User: How can a nanobody grip a surface where aromatic and methionine side chains lie among charged and polar groups? The target is the metal-dependent hydrolase YfiT from Priestia.

Target sequence: METTIVKLNEWVVKLPKKLEVLSEAEASNRPAPKKWSPKEIVGHLCDSAIHNLQRFINVQHEKNPCVLTPYKQDEWVELQHYQDTSMKEVVALWRSLNKQIASVLLHIPIEKHMYQFELGDGKFVSLQWLAKDYIAHLEHHIKQIDAQMPLGGKEDEKRT

Starting nanobody: QVQLQESGGGLVQPGGSLRLSCAASGFTFSDADMSWVRQAPGKGLEVVSDIDGDDGEAYYADSVRGRFTISRDNAKNTLYLQMNSLKPEDTAVYYCAKPVPLSSGPGYTYRGPGTQVTVSS

The predicted pose of the binder on its target:
Amino acid sequence: METTIVKLNEWVVKLPKKLEVLSEAEASNRPAPKKWSPKEIVGHLCDSAIHNLQRFINVQHEKNPCVLTPYKQDEWVELQHYQDTSMKEVVALWRSLNKQIASVLLHIPIEKHMYQFELGDGKFVSLQWLAKDYIAHLEHHIKQIDAQMPLGGKEDEKRT
Amino acid sequence: QVQLQESGGGLVQPGGSLRLSCAASGFTFSDADMSWVRQAPGKGLEVVSDIDGDDGEAYYADSVRGRFTISRDNAKNTLYLQMNSLKPEDTAVYYCAKPVPLSSGPGYTYRGPGTQVTVSS
């Protein structure tokens, strides 16, 4: 659990700094009609934070196993209207949500680390693993943002 | 394709010990998070222990903490569960499992066929 919290706290500092170089036009630019802009990707990370904050809290006080309910990410991003919000405000929301996630994860006692979620079809994961997967998902989307950055050059993963 | 094969189950008296093994193939074992999951008669699945692929951090359900030890041998692609001070409540089918990132689509968790552990007088 410590490694997961350390990585999250590092991103809470690093990601806002990385995004400061984007103008509002760059932040709002969709690379294709059905692809998210950098702002919408950060907005999706806010939606992920909202749902996972609830999961990390609910599993600690509800019946085990706790049912892990998926959400419709495209509908969430659309209904949040992130394109109508400044990048500064979307990043501030993301930062605040993830500071709270870090605080919740830090206070989970050791006896709750292996509380479990049911995903359906006989699949189960632990609370500590879901927290680790939350960071992996965050890092995946940071790479997606990097690929859209005007100067941050994304290298082909097979060339380097 | 991912393949997991458990072994080392059997009948043991209360207070006894067993060591479970899981032979793994079809993926980069040294990078993978691994778990032991059990199903007691008439009960649902319980995640017993996790071990991280990146730093080797181990986690235990409260019911087994201090009695069970998860370990891995990356050179042999093998996951282990050392089970000490066994209780009748530990009677279950034990599964080796590999969780899959939730973003990866179908096949969220791979499991082996399991090995029976019976703790009885």
């Amino acid at each position: 659990m410590e490694t997961t919290i350390v990585k999250l706290n590092e991103w809470v500092v690093k990601l806002p700094k990385k995004l400061e170089v984007l103008s509002e036009a760059e932040a709002s630019n969709r690379p294709a009609p059905k692809k998210w802009s950098p702002k919408e990707i950060v907005g999706h990370l806010c939606d992920s934070a909202i749902h996972n904050l609830q999961r990390f809290i609910n599993v600690q006080h509800e019946k085990n196993p706790c049912v892990l309910t998926p959400y419709k990410q495209d509908e969430w991003v659309e209904l949040q209207h992130y394109q109508d919000t400044s990048m500064k405000e979307v990043v501030a929301l993301w930062r605040s949500l993830n500071k709270q996630i870090a605080s919740v994860l830090l206070h989970i006692p050791i006896e709750k680390h292996m509380y479990q979620f049911e995903l359906g079809d006989g699949k189960f994961v632990s609370l500590q693993w879901l927290a680790k997967d939350y960071i992996a998902h965050l890092e995946h989307h940071i790479k997606q943002i990097d690929a859209q950055m005007p100067l941050g050059g994304k290298e082909d993963e097979k060339r380097t | 394709q991912v393949q997991l094969q458990e072994s080392g189950g059997g009948l043991v008296q209360p207070g006894g010990s067993l060591r479970l093994s899981c032979a793994a193939s079809g993926f980069t074992f040294s990078d993978a998070d691994m778990s032991w999951v059990r199903q007691a008669p008439g009960k649902g699945l319980e995640v017993v222990s996790d071990i991280d692929g990146d730093d080797g951090e181990a986690y235990y359900a409260d019911s087994v903490r201090g009695r069970f030890t998860i370990s891995r041998d990356n050179a042999k692609n093998t996951l282990y569960l050392q089970m000490n001070s066994l209780k009748p409540e530990d009677t279950a089918v034990y599964y080796c499992a590999k969780p899959v990132p939730l973003s990866s689509g179908p096949g969220y968790t791979y499991r082996g066929p399991g090995t029976q552990v019976t703790v009885s007088s």

Expert: It has to cover the greasy patches while offering partners to the polar groups it shields from water. All structures here are computed, and each mutation's effect is inferred from how a model rates the interface, with nothing measured. Numbering runs sequentially along each chain, without an antibody scheme. Each trial mutates the best design so far, called the template.

User: What comes of isoleucine in place of Asp54, with valine in place of Tyr108?

Expert: Predicted affinity falls. In CDR2, Asp54 forms a salt bridge with the target's Lys132, which isoleucine cannot replace. In CDR3, Tyr108 rests against target Lys123, which the smaller valine hardly reaches. Either loss could be responsible.

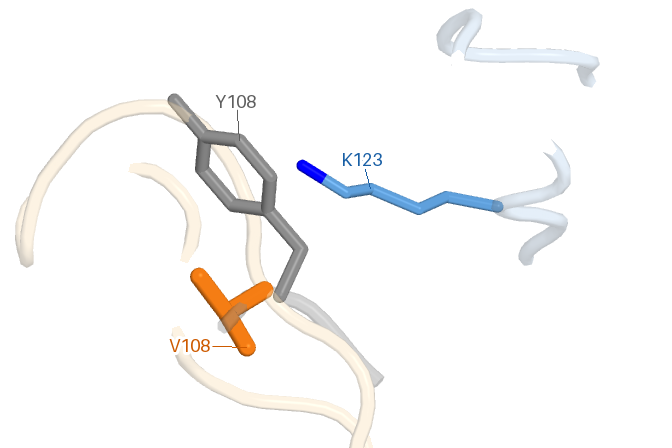
Valine in place of Tyr108 beside target Lys123, with the old side chain gray, the new one orange and the target blue. Dashes in these pictures mark polar contacts in a single prediction; the discussion ignores those that don't recur across predictions.

User: And valine in place of Thr109?

Expert: This mutation is predicted to stabilize the complex, and it enters the template. Both residues lie against target Lys123 from CDR3. Valine trades a hydroxyl for a methyl, which may better suit the hydrocarbon stretch of lysine.

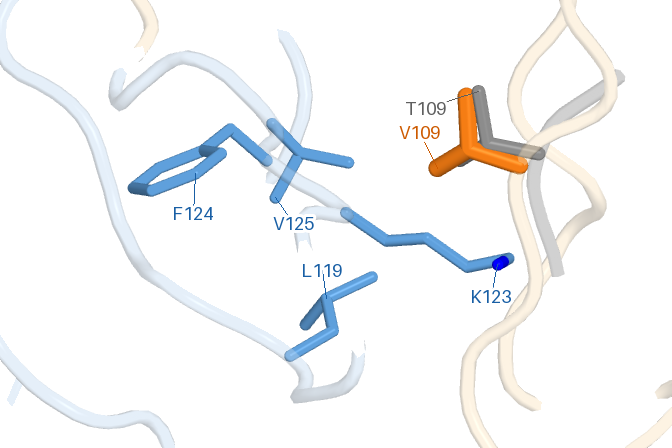
Valine in place of Thr109, with target Leu119, Lys123, Phe124 and Val125.

User: What about arginine in place of both Asp33 and Gly53?

Expert: The variant is far less likely to bind, by the model. In CDR1, Asp33 pairs with target Lys132, whereas Arg33 pairs with target Asp133. In CDR2, Arg53 brings positive charge close to target Lys7, and Glu57 gains a bridge to Lys132 as Asp54 loses its own. Added positive charge probably suits these lysines poorly.

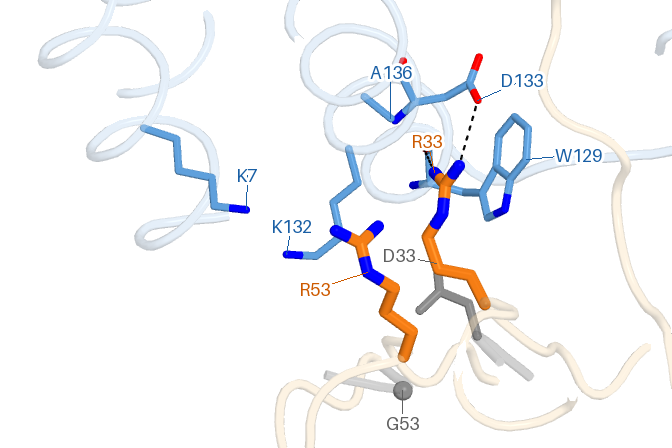
Arginine in place of Asp33 and Gly53, with target Lys7, Trp129, Lys132 and Asp133.

User: Methionine in place of Asp50, and glutamine in place of Tyr59?

Expert: Predicted affinity falls sharply. In the template, both CDR2 residues touch target Met114. Asp50 hydrogen-bonds to target Ser126 and Gln128, and Tyr59 to the backbone of target Met1. The variant cannot be placed reliably, but methionine lacks the carboxylate and glutamine the ring that plausibly fit this patch.

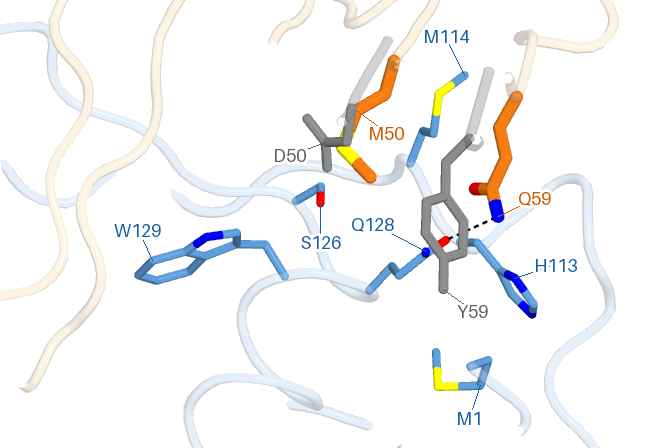
Methionine in place of Asp50 and glutamine in place of Tyr59, with target Met1, Met114, Ser126 and Gln128.

User: How does tyrosine in place of Leu102 fare, with glutamate in place of Val109?

Expert: The pair is predicted to destabilize the complex severely. In CDR3, Leu102 nestles against target Trp129 and Asp133, and Val109 against target Lys123. No dependable arrangement emerges for the variant, so a poor fit of the larger, more polar residues is only an inference.

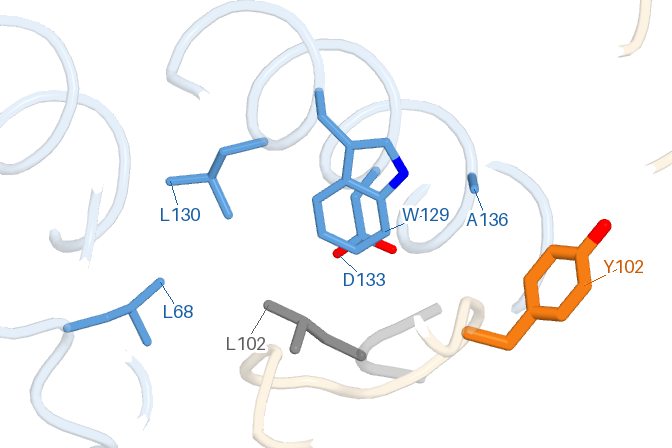
Tyrosine in place of Leu102, laid onto the template's pose near target Leu68, Trp129 and Asp133.

User: Threonine in place of Asp33, with isoleucine in place of Leu102?

Expert: By the model, binding becomes less likely. Thr33 still touches target Trp129 but loses the hydrogen bond to it and the salt bridge to target Lys132. The binder's Asp54 also loses its bridge. Ile102 keeps the backbone hydrogen bond to target Asp133 but no longer packs against it, so both charge and shape may contribute.

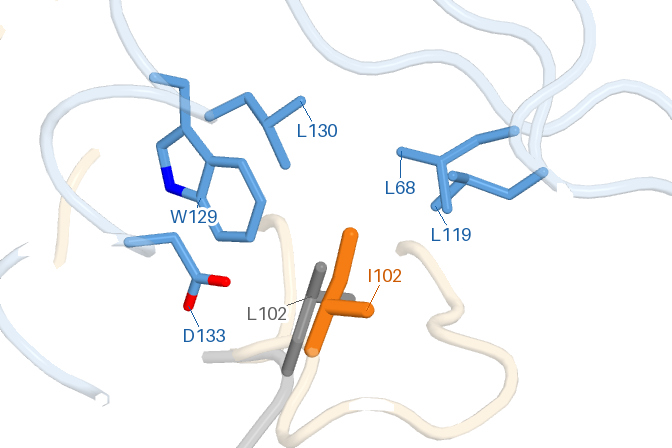
Isoleucine in place of Leu102, with target Leu68, Leu119, Trp129 and Asp133.

User: What happens with glycine in place of Asp50 and leucine in place of Asp54?

Expert: Predicted affinity falls steeply, and the binder's position becomes uncertain. Glycine has no side chain to hydrogen-bond with target Ser126 and Gln128, and leucine has no charge to pair with target Lys132. The trial cannot separate these costs.

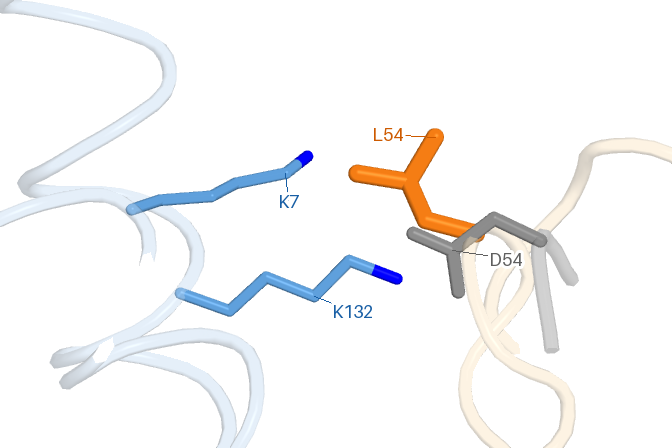
Leucine in place of Asp54, laid onto the template's pose near target Lys7 and Lys132.

User: Lysine in place of Tyr59, plus phenylalanine in place of Leu102?

Expert: This design is much less likely to bind, by the model, and its contacts cannot be trusted. Lysine removes the ring lying on target Met114 and Gln128, while phenylalanine may be too bulky for leucine's seat beside target Trp129.

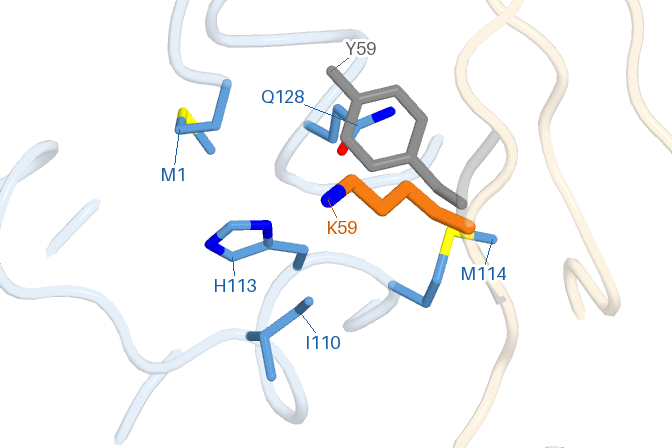
Lysine in place of Tyr59, with target Met1, His113, Met114 and Gln128.

User: Glycine in place of Ala58, with leucine in place of Tyr108?

Expert: Predicted affinity rises, and both mutations join the template. The contacts do not explain why. Position 58 in CDR2 has no steady target contact before or after, Leu108 only grazes the target Lys123 that tyrosine rested on, and the binder's Glu57 loses its hydrogen bond to target Met1.

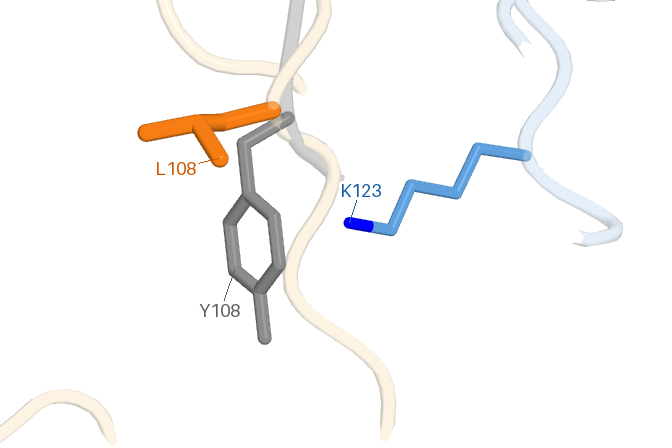
Leucine in place of Tyr108, beside target Lys123.

User: What about lysine in place of Glu57 and glutamate in place of Ser104?

Expert: Together they are predicted to stabilize the complex, and both are carried forward. Position 57 in CDR2 only brushes target Met1 either way, and position 104 in CDR3 has no lasting contact. The binder's Tyr59 gains packing against target His113, so the benefit may be indirect.

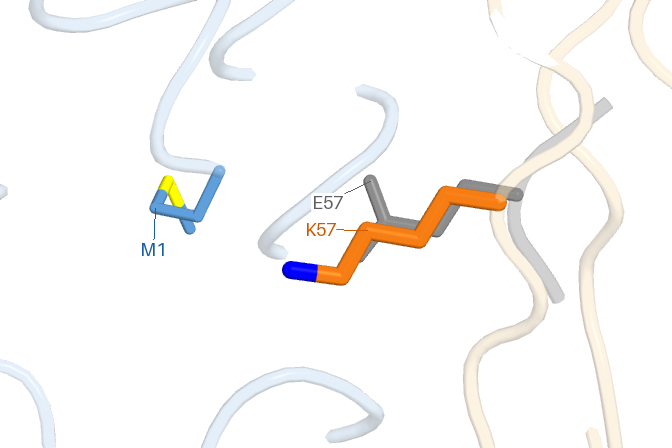
Lysine in place of Glu57, beside target Met1.

User: Leucine in place of Asp50, and phenylalanine in place of Pro101?

Expert: Binding is far less likely, by the model, which settles on no clear arrangement. Leucine resembles aspartate in size but cannot make its hydrogen bonds to target Ser126 and Gln128. Pro101 only skims target Trp129 and Asp133, though its ring may help shape CDR3.

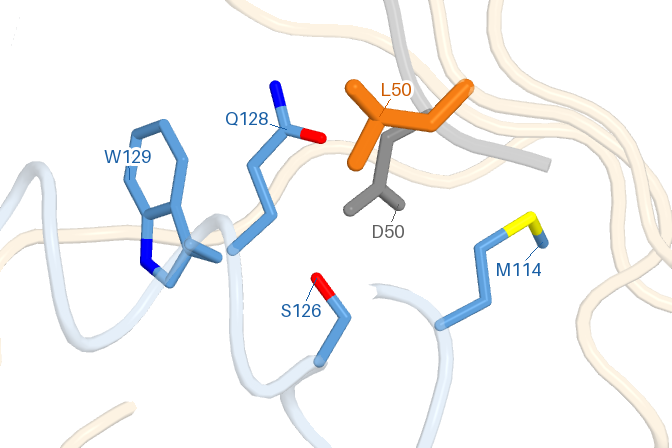
Leucine in place of Asp50, with target Met114, Ser126, Gln128 and Trp129.

User: How about glutamate in place of Asp52, with isoleucine in place of Val100?

Expert: There is a large fall in predicted affinity. In CDR2, Asp52 packs and pairs with target Lys132, while the longer glutamate scarcely meets it, suggesting that reach matters as well as charge. Position 100 in CDR3 stays at the fringe of target Trp129. The binder also loses hydrogen bonds from Asp33 to Trp129 and from Asp55 to target Thr3, along with Tyr59's contact with target His113.

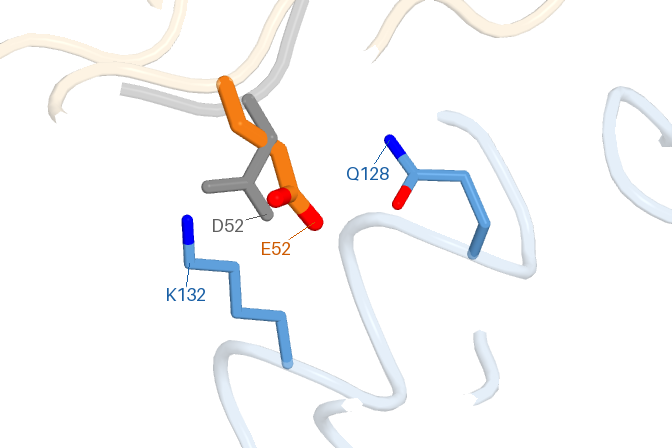
Glutamate in place of Asp52, with target Gln128 and Lys132.

User: Aspartate in place of Pro99, and glutamate in place of Leu102?

Expert: These are predicted to destabilize the complex greatly. Both original CDR3 residues lay nonpolar surface against target Trp129. The variant has no reliable placement, but acids there would probably pay heavily for shedding water, particularly next to target Asp133.

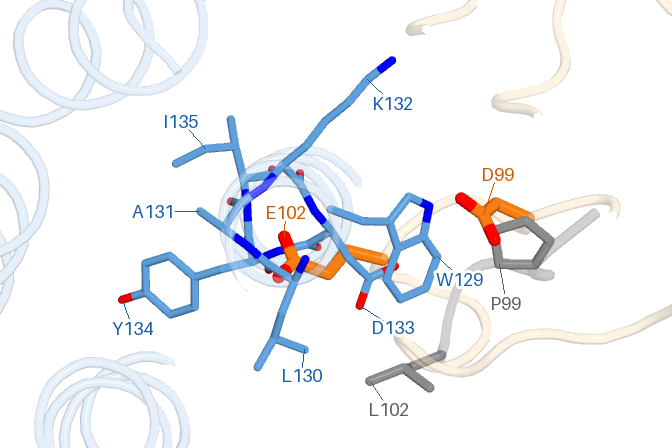
Aspartate in place of Pro99 and glutamate in place of Leu102, laid onto the template's pose near target Trp129, Lys132 and Asp133.

User: Glutamine in place of Tyr59, now with valine in place of Pro99?

Expert: Predicted affinity falls a long way, leaving the new contacts uncertain. The template's Tyr59 spans target Met1, His113, Met114 and Gln128, which glutamine is unlikely to match. Valine stays nonpolar but lacks the backbone constraint that may hold Pro99 against target Trp129.

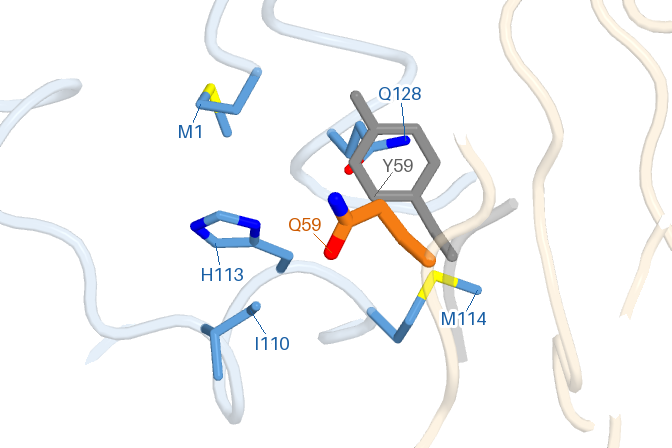
Glutamine in place of Tyr59, with target Met1, His113, Met114 and Gln128.

User: What does tyrosine in place of Leu102 do alone?

Expert: It makes binding less likely, by the model. The backbone hydrogen bond to target Asp133 survives, but packing against target Leu68, Trp129 and Asp133 gives way to contact with target His137. The ring apparently fits leucine's seat less well.

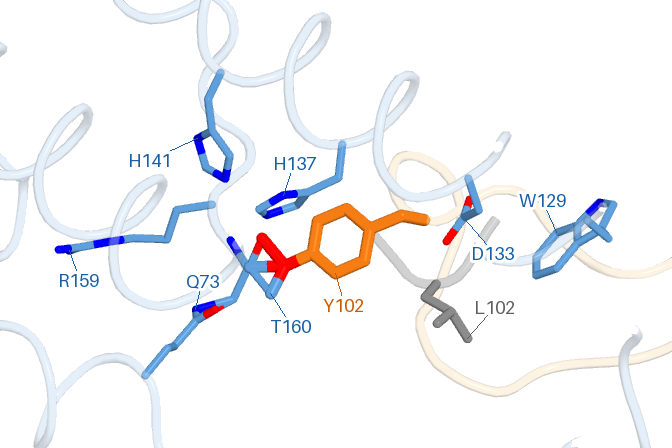
Tyrosine in place of Leu102, with target Trp129, Asp133 and His137.

User: And leucine in place of Asp55, with serine in place of Gly107?

Expert: The combination is predicted to destabilize the complex strongly. In CDR2, Leu55 gives up the hydrogen bond to target Thr3. In CDR3, Ser107 gains packing against target Leu119 and a backbone hydrogen bond to target Lys123. However, the binder loses Asp33's hydrogen bond to target Trp129, plus Asp52's packing and Asp54's salt bridge at target Lys132. The losses seem to outweigh the gains.

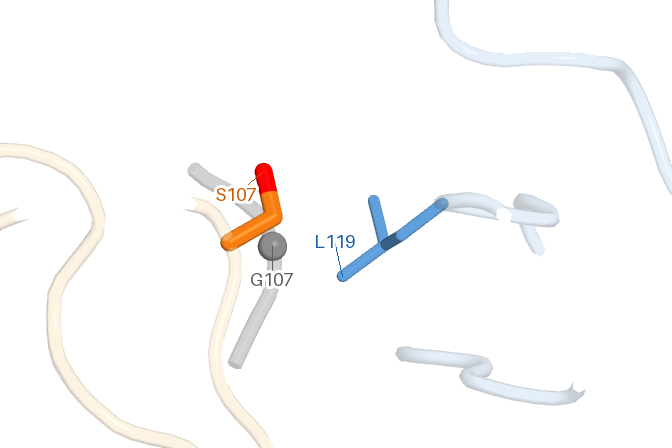
Serine in place of Gly107, beside target Leu119.

User: Which design ranks highest overall?

Expert: The one carrying Lys57, Gly58, Glu104, Leu108 and Val109. Its predicted affinity is far above that of the start, and its interface is modelled with confidence.

Its sequence: QVQLQESGGGLVQPGGSLRLSCAASGFTFSDADMSWVRQAPGKGLEVVSDIDGDDGKGYYADSVRGRFTISRDNAKNTLYLQMNSLKPEDTAVYYCAKPVPLSEGPGLVYRGPGTQVTVSS

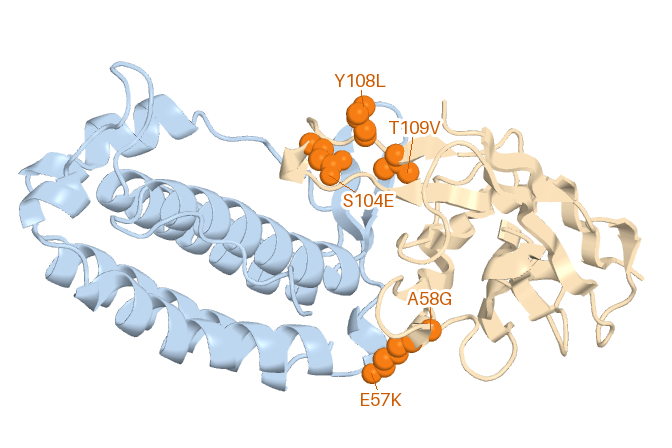
The whole final complex, with the target pale blue, the binder pale orange and side chains that differ from the start as orange spheres.

User: So what does this target want from a binder?

Expert: The predictions favor short acidic side chains at binder positions 33, 52 and 54 around target Lys132, with Asp50 hydrogen-bonding to target Ser126 and Gln128, and Asp55 to target Thr3. They favor Tyr59's ring over target Met114, compact nonpolar Pro99 and Leu102 against target Trp129, and Val109 along target Lys123. Framework Leu45 and Val47 cover target Phe124, though no trial varies them.

Only positions 102 and 109 are tested alone, so the other preferences rest on paired mutations. With that caution, the predictions argue against removing or lengthening those aspartates, adding arginines near target Lys7 and Lys132, putting acids at binder positions 99 and 102, giving up the ring at 59, or introducing one at 102.